The target is a ChsH2 C-terminal OB-fold domain-containing protein from Pseudomonadota: MHSSVQSRVQGGRLEPETLWLSGSRDKRTGRGVFPEVPETSPARPLYETITLSETASVYSFTVIHPNPKTGHPPFFLIYADFPEEVRVFGRLELPNGERPRIGMTVRAVAPSPSDEGAGAEEYVFVPADEVTR

The starting antibody Fv, numbered sequentially along each chain: VH: EVQLVESGAEVKKPGSSVKVSCKASGDTFSMLMFSWVRQAPGQGLEWMGGIIPMFGITNYAQKFQGRVTITADESTSTAYMELSSLRSEDTAVYYCARITLEPLEQHQPYSYLDVWGQGTTVTVSS VL: QSALTQPASVSGSLGQSVTISCTGSSSDVGSLKYVSWYQQHPGKAPNLMIYDTNRASGVSNRFSGSKSGNTASLTISGLQAEDEADYYCSSSPSVIDFVFGGGTKLTVL

Co-folded model of the target and the binder:
């Protein structure tokens, strides 16, 4: 597990909650890595655990086109850059007809329970509003 | 450093199935993606399929669609390839390989196979 | 799923340079944007040499990759006996899909 969940409930309704991702920071260089360095790693003492910021910026993206016979639709994969200088690979969900943009602001959320497959997806990116003025 | 260790050689009869394992050791499994590539005696490399375990996504070469199943078990850091309805033409060395996705500034990322297992020889004979 | 075309064989003398080509066989729509190269000695697994135009970790600077149009090339300078092997180019039409060239047998004379 390389993430933690902090949930919020507003007005008795569940909002799509930010899934706060956990990484590590190299104590000597200040550079971040994702996922978090495992507790069992010999290198673990060289790192400190960090929680990544709420939002990241899309650095690059691609479209995956699964074999049509599988019934799986195309989906977006991205590299998202967090302020901690950590680049995280993940799937991006967008409203129908929308496309990724370089520099787009995103946040991680828990995957939809209805997703099919044998995978162990622990997070998915979604668009986030800009919060800075 | 990531290493991939495959299961041992197998001798199979036509019509049976084989399941080859590929255990990853070294760094974190959660970001690993795997490809399966085979090579018949005296022949070139032939892509069979791949898996992104985190997202539960598989894709198979058209030639093997319906006969191949690729799975992964994150708890044991192991990927599997099962090929059914074996024929003598399936005699080959079966390799697993790690897919690495190289990010590019302002461009689509691309993939390559940077770590290979030692190969599993599967012999199909009556 | 386009085919990648490589010469079946190439040869060169010790100390010289050789170039192995890899050309897309279908209509070009960026099908060869990024090509990787693999070396395979007899009885051994393939080993990554070049990804796009970068050398993989531990690979001698005698190996270089280049691309122009719909053709990628692997150049090996200062040929050594150990370079005698099969060489494969590969491209990835999507993240997990791969296409291999037919392979090129390099003979060092």
């Amino acid at each position: 597990m390389h993430s933690s969940v902090q949930s919020r409930v507003q007005g008795g309704r569940l909002e799509p909650e930010t899934l706060w991702l956990s990484g590590s920071r190299d104590k000597r260089t200040g550079r971040g890595v994702f996922p978090e360095v495992p507790e069992t790693s010999p290198a673990r003492p060289l790192y400190e655990t960090i929680t990544l910021s709420e939002t990241a910026s899309v650095y690059s993206f691609t479209v995956i086109h699964p074999n049509p016979k599988t019934g799986h639709p195309p989906f977006f994969l991205i590299y998202a850059d967090f302020p901690e200088e950590v680049r995280v690979f993940g799937r991006l969900e967008l409203p129908n007809g929308e496309r990724p943009r370089i520099g787009m602001t995103v946040r991680a959320v828990a995957p939809s329970p209805s997703d099919e497959g044998a995978g162990a997806e622990e997070y998915v990116f979604v668009p986030a509003d800009e919060v800075t003025r | 450093e990531v290493q991939l260790v495959e299961s041992g050689a197998e001798v199979k009869k036509p019509g049976s199935s084989v399941k080859v394992s590929c255990k990853a050791s070294g760094d974190t499994f959660s970001m690993l993606m795997f490809s399966w590539v085979r090579q018949a005696p005296g022949q070139g490399l032939e892509w069979m399929g791949g898996i992104i375990p985190m997202f539960g996504i598989t894709n198979y070469a058209q030639k093997f669609q319906g006969r191949v199943t690729i799975t992964a078990d994150e708890s044991t850091s192991t990927a599997y390839m099962e090929l059914s309805s074996l024929r003598s033409e399936d005699t080959a060395v079966y390799y697993c390989a790690r897919i690495t996705l190289e990010p590019l500034e302002q461009h689509q990322p691309y993939s390559y196979l940077d770590v290979w297992g030692q190969g599993t020889t599967v012999t199909v004979s009556s | 799923q386009s085919a990648l075309t490589q010469p079946a064989s190439v040869s060169g003398s010790l100390g010289q340079s050789v170039t192995i080509s890899c050309t897309g066989s279908s209509s070009d729509v960026g099908s060869l944007k990024y090509v990787s190269w693999y070396q395979q000695h007899p009885g051994k697994a393939p080993n990554l040499m070049i990804y796009d135009t970068n050398r993989a970790s531990g690979v001698s600077n005698r190996f270089s990759g280049s691309k122009s149009g719909n053709t990628a090339s692997l150049t090996i300078s200062g040929l050594q006996a150990e370079d005698e092997a099969d060489y494969y180019c590969s491209s990835s039409p999507s993240v997990i899909d791969f296409v291999f060239g037919g392979g090129t047998k390099l003979t060092v004379l």

All structures and changes in binding here are predictions, not measurements.

## Trial 1: heavy S30R

Does heavy S30R damage the interface? Heavy Ser30, in CDR-H1, only grazes target His2 and Pro35.

Result: No, it likely benefits binding, and the swap is kept. The arginine lies against target Ala120 and Glu122, and its salt bridge to the glutamate probably explains the gain.

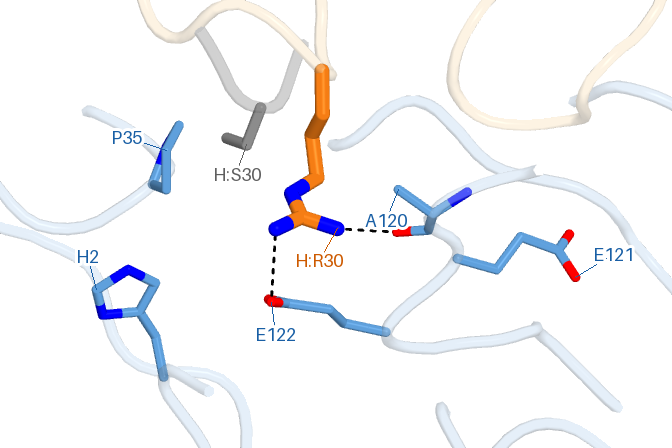
Heavy S30R (old side chain gray, new orange) is shown with target Pro35, Ala120 and Glu122 (blue). In every panel, a dashed line is a polar contact in that particular model; the discussion ignores those that don't recur across predictions.

## Trial 2: heavy M33L and L101P

What do heavy M33L and L101P do to affinity? Heavy Met33 (CDR-H1) and Leu101 (CDR-H3) touch target Phe89; the leucine also contacts target Tyr79 and hydrogen-bonds to it through its backbone.

Result: Predicted affinity falls far below that of the best design so far. No reliable pose emerges. Proline may distort the loop's backbone, but neither swap can be blamed alone.

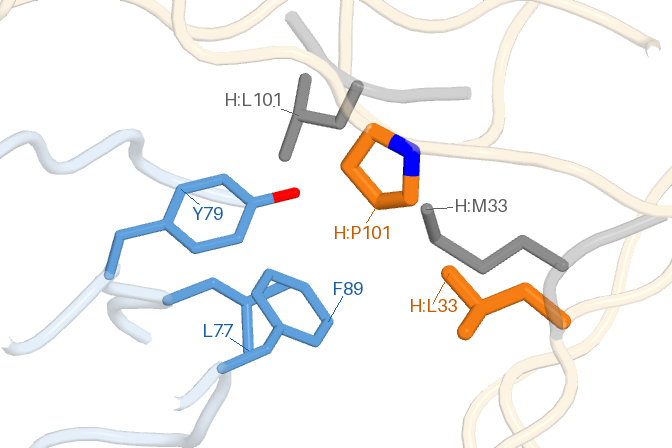
Heavy M33L and L101P are shown with target Tyr79 and Phe89.

## Trial 3: heavy M54R

How does heavy M54R affect binding? Heavy Met54, in CDR-H2, rests against target Glu121 and forms backbone hydrogen bonds with it and Ala120.

Result: Very unfavourably: modelled binding suffers greatly. The antibody shifts, the bond to target Ala120 disappears, and heavy Arg30 loses its packing. A long, charged side chain seems to fit poorly here.

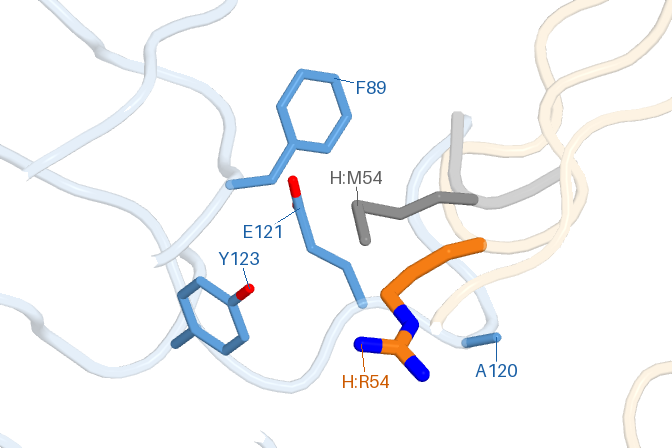
Heavy M54R is shown with target Ala120 and Glu121.

## Trial 4: heavy M54L

Does heavy M54L, replacing the same methionine beside target Ala120 and Glu121, harm the interface?

Result: Yes, binding likely suffers. Leucine keeps the backbone bonds and the packing, so the contacts leave the loss unexplained.

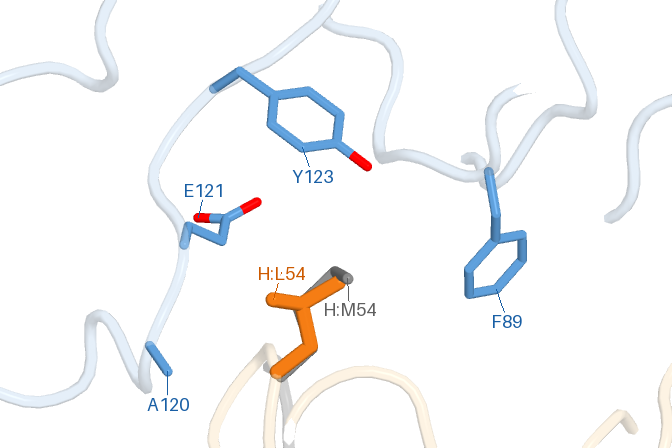
Heavy M54L is shown with target Ala120 and Glu121.

## Trial 5: heavy R30F

What does heavy R30F do to affinity? Heavy Arg30 touches target Ala120 and pairs with Glu122.

Result: It is predicted to reduce it. Phenylalanine settles against target Met1 and Pro35, which apparently cannot make up for the salt bridge. Heavy Glu74 also comes near the like-charged target Glu122.

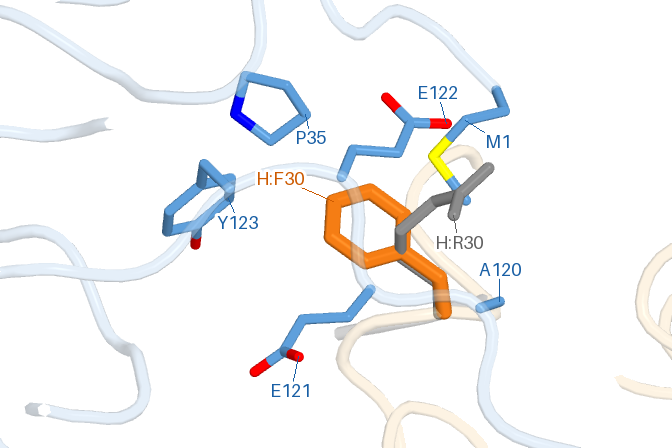
Heavy R30F is shown with target Met1, Pro35 and Glu122.

## Trial 6: heavy P109L

What is the effect of heavy P109L? Heavy Pro109, in CDR-H3, sits against Phe61 and Thr62 on a target strand.

Result: Favourable: computed binding improves, and the swap is kept. Leucine retains those contacts and adds target Ser60 and Tyr79, while heavy His107 now engages target Tyr59 and Ser60. The larger hydrophobic side chain probably covers the strand better, and losing proline may let the loop settle.

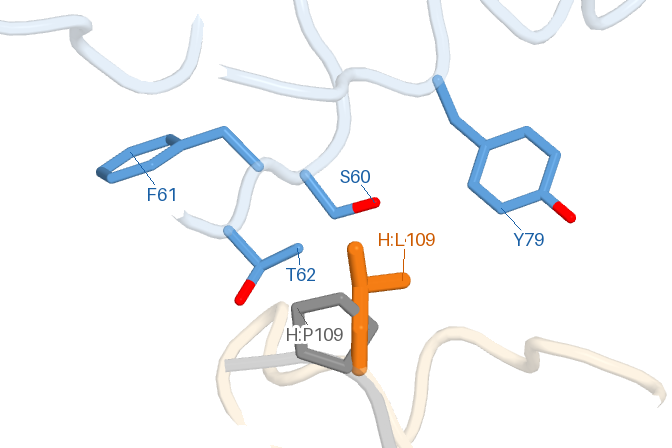
Heavy P109L is shown with target Ser60, Phe61, Thr62 and Tyr79.

## Trial 7: heavy L101Y and P103M

Do heavy L101Y and P103M, both in CDR-H3, damage the interface? Heavy Leu101 hydrogen-bonds to target Tyr79 and touches Phe89; heavy Pro103 leans on target Tyr59 and Tyr79.

Result: Yes, binding likely suffers badly. The antibody cannot be placed with confidence. Added bulk or lost loop rigidity could be responsible, but the swaps are not tested separately.

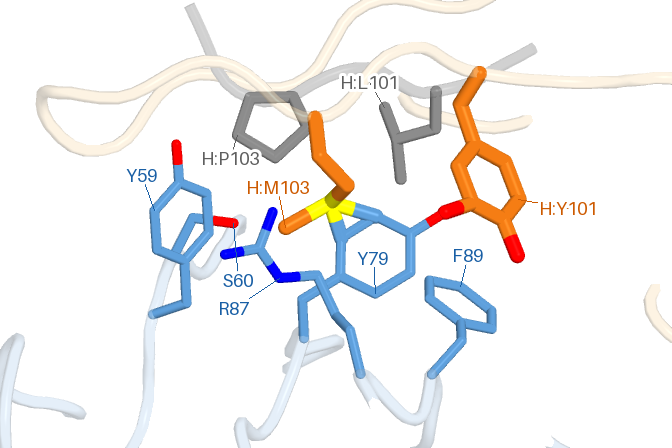
Heavy L101Y and P103M are shown with target Tyr59, Tyr79 and Phe89.

## Trial 8: heavy R30E and P103Q

What happens to affinity with heavy R30E and P103Q? The arginine bonds to target Ala120 and Glu122, and the proline meets target Tyr59 and Tyr79.

Result: It is expected to drop sharply. The glutamine keeps both tyrosines and hydrogen-bonds to target Arg87, but the glutamate finds no lasting partner and the pose moves. Repulsion from target Glu122 may contribute.

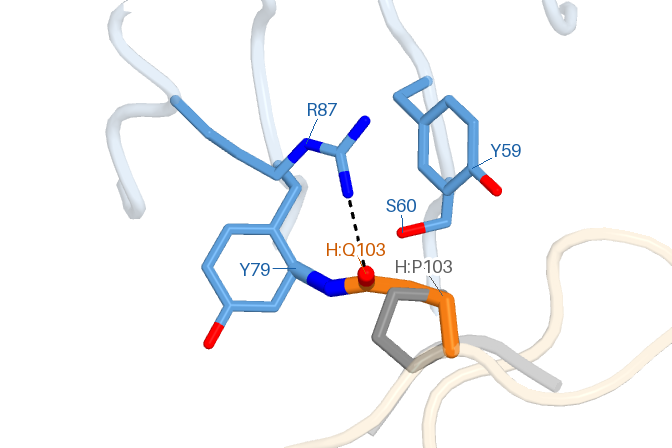
Heavy P103Q is shown with target Tyr59, Tyr79 and Arg87.

## Trial 9: heavy F55R

How does heavy F55R affect binding? Heavy Phe55, in CDR-H2, nestles among target Phe75, Leu77, Phe89, Gly90, Arg91 and Glu121.

Result: Unfavourably: predicted binding weakens. Arginine forms salt bridges with target Asp115 and Glu121, but loses Leu77, Phe89 and Gly90 and lies near the positive Arg91. Hydrophobic packing seems worth more here than charge pairing.

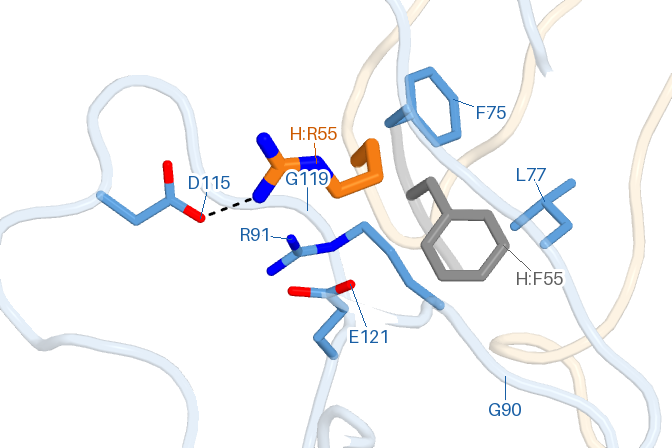
Heavy F55R is shown with target Phe75, Arg91, Asp115 and Glu121.

## Trial 10: heavy T28D and L109K

Do heavy T28D and L109K hurt the interface? Heavy Thr28, in CDR-H1, touches target Pro35, while heavy Leu109 covers target Ser60 to Thr62 and Tyr79.

Result: Yes, binding likely suffers severely. No dependable pose is found. Burying charge at either site could be costly, though each swap's share is unknown.

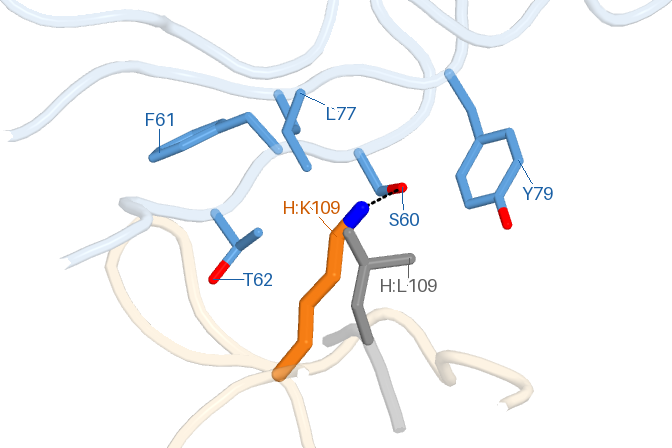
Heavy L109K is shown with target Phe61, Thr62 and Tyr79.

## Trial 11: heavy R30N

What does heavy R30N do to affinity? Heavy Arg30 bonds to the backbone of target Ala120 and the side chain of Glu122.

Result: It lowers predicted affinity. Asparagine makes no persistent contact, probably because it lacks arginine's reach and charge.

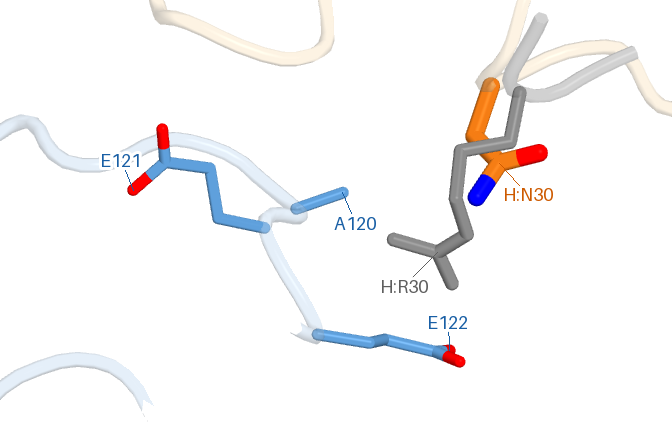
Heavy R30N is shown with target Ala120 and Glu122.

## Trial 12: heavy H107G

What is the effect of heavy H107G? Heavy His107, in CDR-H3, touches target Tyr59, Ser60 and Ile102 and hydrogen-bonds to the tyrosine's backbone.

Result: Unfavourable: modelled binding suffers. Glycine makes a backbone hydrogen bond with target Phe61, apparently too little to replace the ring's contacts.

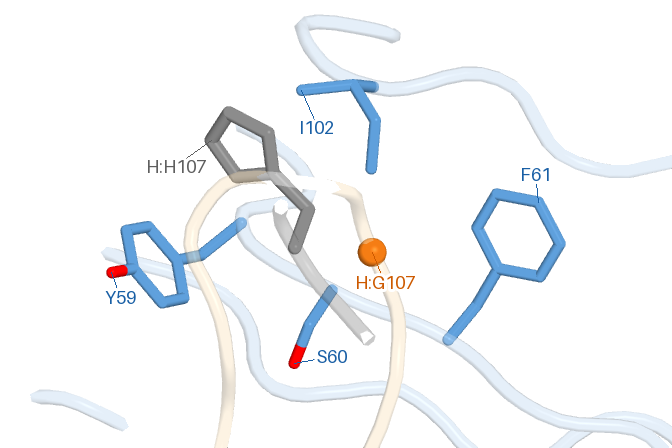
Heavy H107G is shown with target Tyr59, Phe61 and Ile102.

## Trial 13: heavy M54V and F55M

Do heavy M54V and F55M damage the interface? Heavy Met54 bonds to the backbone of target Ala120 and Glu121 and touches Tyr123; heavy Phe55 covers the patch around target Leu77.

Result: Yes, binding likely weakens greatly. The pose changes, with valine only brushing target Glu121 and the new methionine contacting just Arg91. The pair probably no longer anchors CDR-H2.

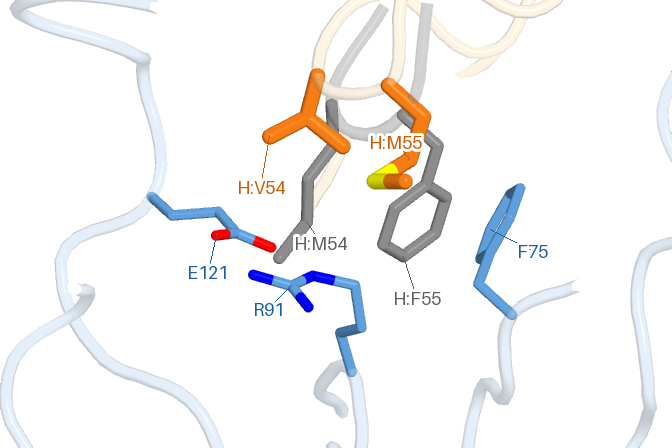
Heavy M54V and F55M are shown with target Phe75, Arg91 and Glu121, the old binder overlaid on the new pose.

## Trial 14: heavy F55T

What does heavy F55T do to affinity? The phenylalanine's contacts include target Phe75, Leu77, Phe89 and Arg91.

Result: It is expected to reduce it. Threonine reaches only target Phe75 and is probably too small to cover the patch.

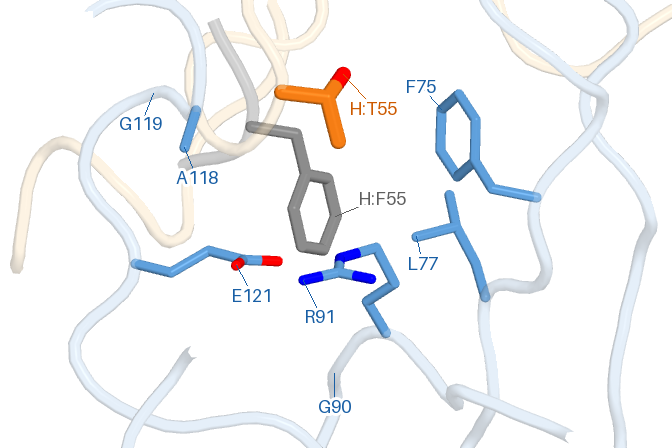
Heavy F55T is shown with target Phe75, Leu77 and Arg91.

## Trial 15: heavy I57V and L104D

How do heavy I57V and L104D affect binding? Heavy Ile57 (CDR-H2) touches target Pro66, His72 and Phe75; heavy Leu104 (CDR-H3) has no stable target partner.

Result: Favourably: predicted binding improves, and both swaps are kept. Valine trades target His72 for Ile64, and aspartate skims target Tyr59. Target Phe89 gains heavy Met54 but loses heavy Leu101. A better CDR-H2 fit or one less exposed hydrophobic residue might help, but neither swap can be credited alone.

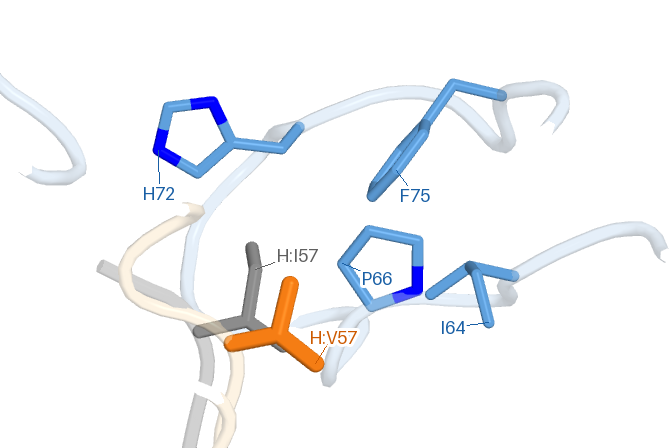
Heavy I57V is shown with target Ile64, Pro66, His72 and Phe75.

## Trial 16: heavy D104M and H107Y

Do heavy D104M and H107Y harm the interface? Heavy Asp104 grazes target Tyr59, while heavy His107 bonds to that residue's backbone and touches target Ile102.

Result: Yes, binding likely suffers. Methionine holds no lasting contact, and tyrosine keeps only target Ile102. Losing histidine's hydrogen bond is a plausible cause, as with heavy H107G.

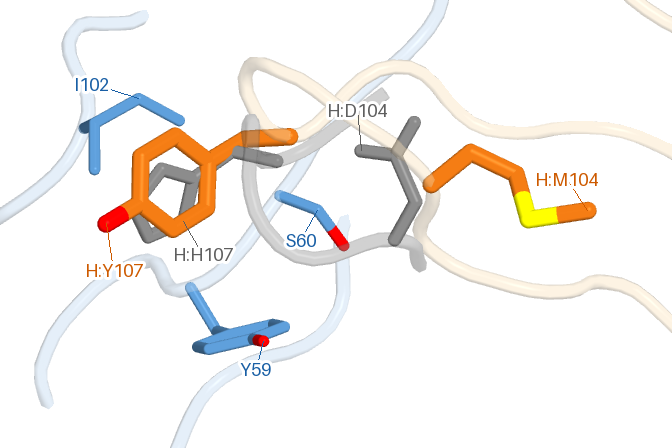
Heavy D104M and H107Y are shown with target Tyr59 and Ile102.

## Trial 17: heavy G56N

What does heavy G56N do to affinity? Heavy Gly56, in CDR-H2, scarcely reaches target Ala118 and Gly119.

Result: It leaves predicted affinity about the same, so the best design so far stands. Asparagine rests against target Ala118, a loop contact that seems to add little.

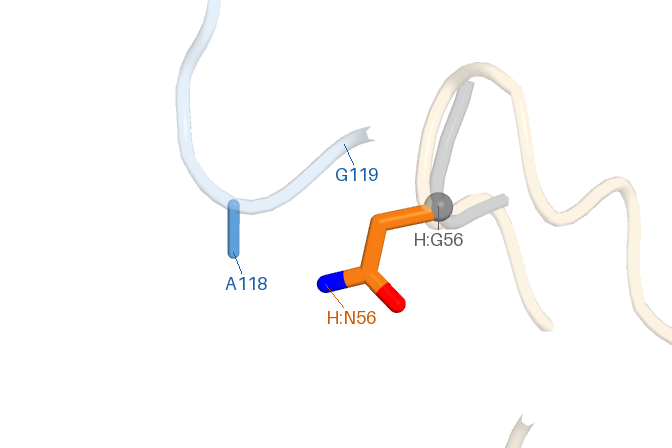
Heavy G56N is shown with target Ala118 and Gly119.

## Which design ranks highest?

The design from trial 15, carrying heavy S30R, I57V, L104D and P109L, has a confidently modelled interface and is predicted to bind far better than the start: VH: EVQLVESGAEVKKPGSSVKVSCKASGDTFRMLMFSWVRQAPGQGLEWMGGIIPMFGVTNYAQKFQGRVTITADESTSTAYMELSSLRSEDTAVYYCARITLEPDEQHQLYSYLDVWGQGTTVTVSS VL: QSALTQPASVSGSLGQSVTISCTGSSSDVGSLKYVSWYQQHPGKAPNLMIYDTNRASGVSNRFSGSKSGNTASLTISGLQAEDEADYYCSSSPSVIDFVFGGGTKLTVL

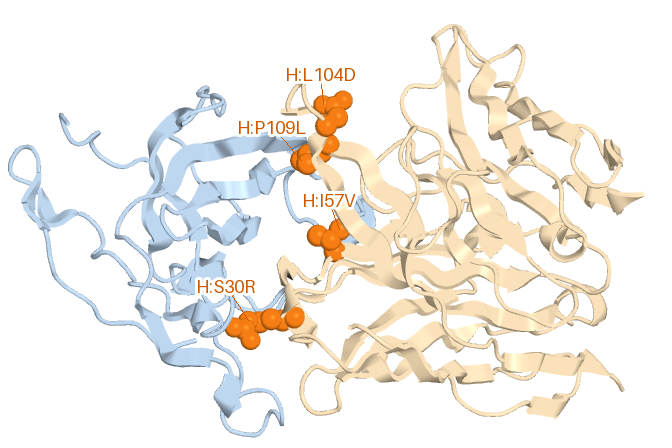
The final complex shows the target in pale blue and the binder in pale orange, with side chains that differ from the start as orange spheres.

## What does this target want from a binder?

The predictions favour hydrophobic cover for the target's strands, mostly from the heavy chain. In CDR-H2, that means aromatic heavy Phe55 against target Phe75, Leu77 and Phe89, and flexible, unbranched heavy Met54, whose backbone pairs with target Ala120 and Glu121. Heavy Val57, favoured together with heavy Asp104, joins light Val95 on target Ile64. In CDR-H3, heavy Leu101, Pro103 and Leu109 gather around target Tyr79, although only position 109 is tested alone.

They also favour specific polar partners: long, positive heavy Arg30 for target Glu122, and heavy His107 for the backbone of target Tyr59.

They argue against short, neutral or acidic residues at heavy 30, charged or branched ones at heavy 54, and giving up the phenylalanine at heavy 55 or the histidine at heavy 107. Paired swaps that replace heavy Leu101, Pro103 or Leu109 all bring large predicted losses, so those residues are best preserved.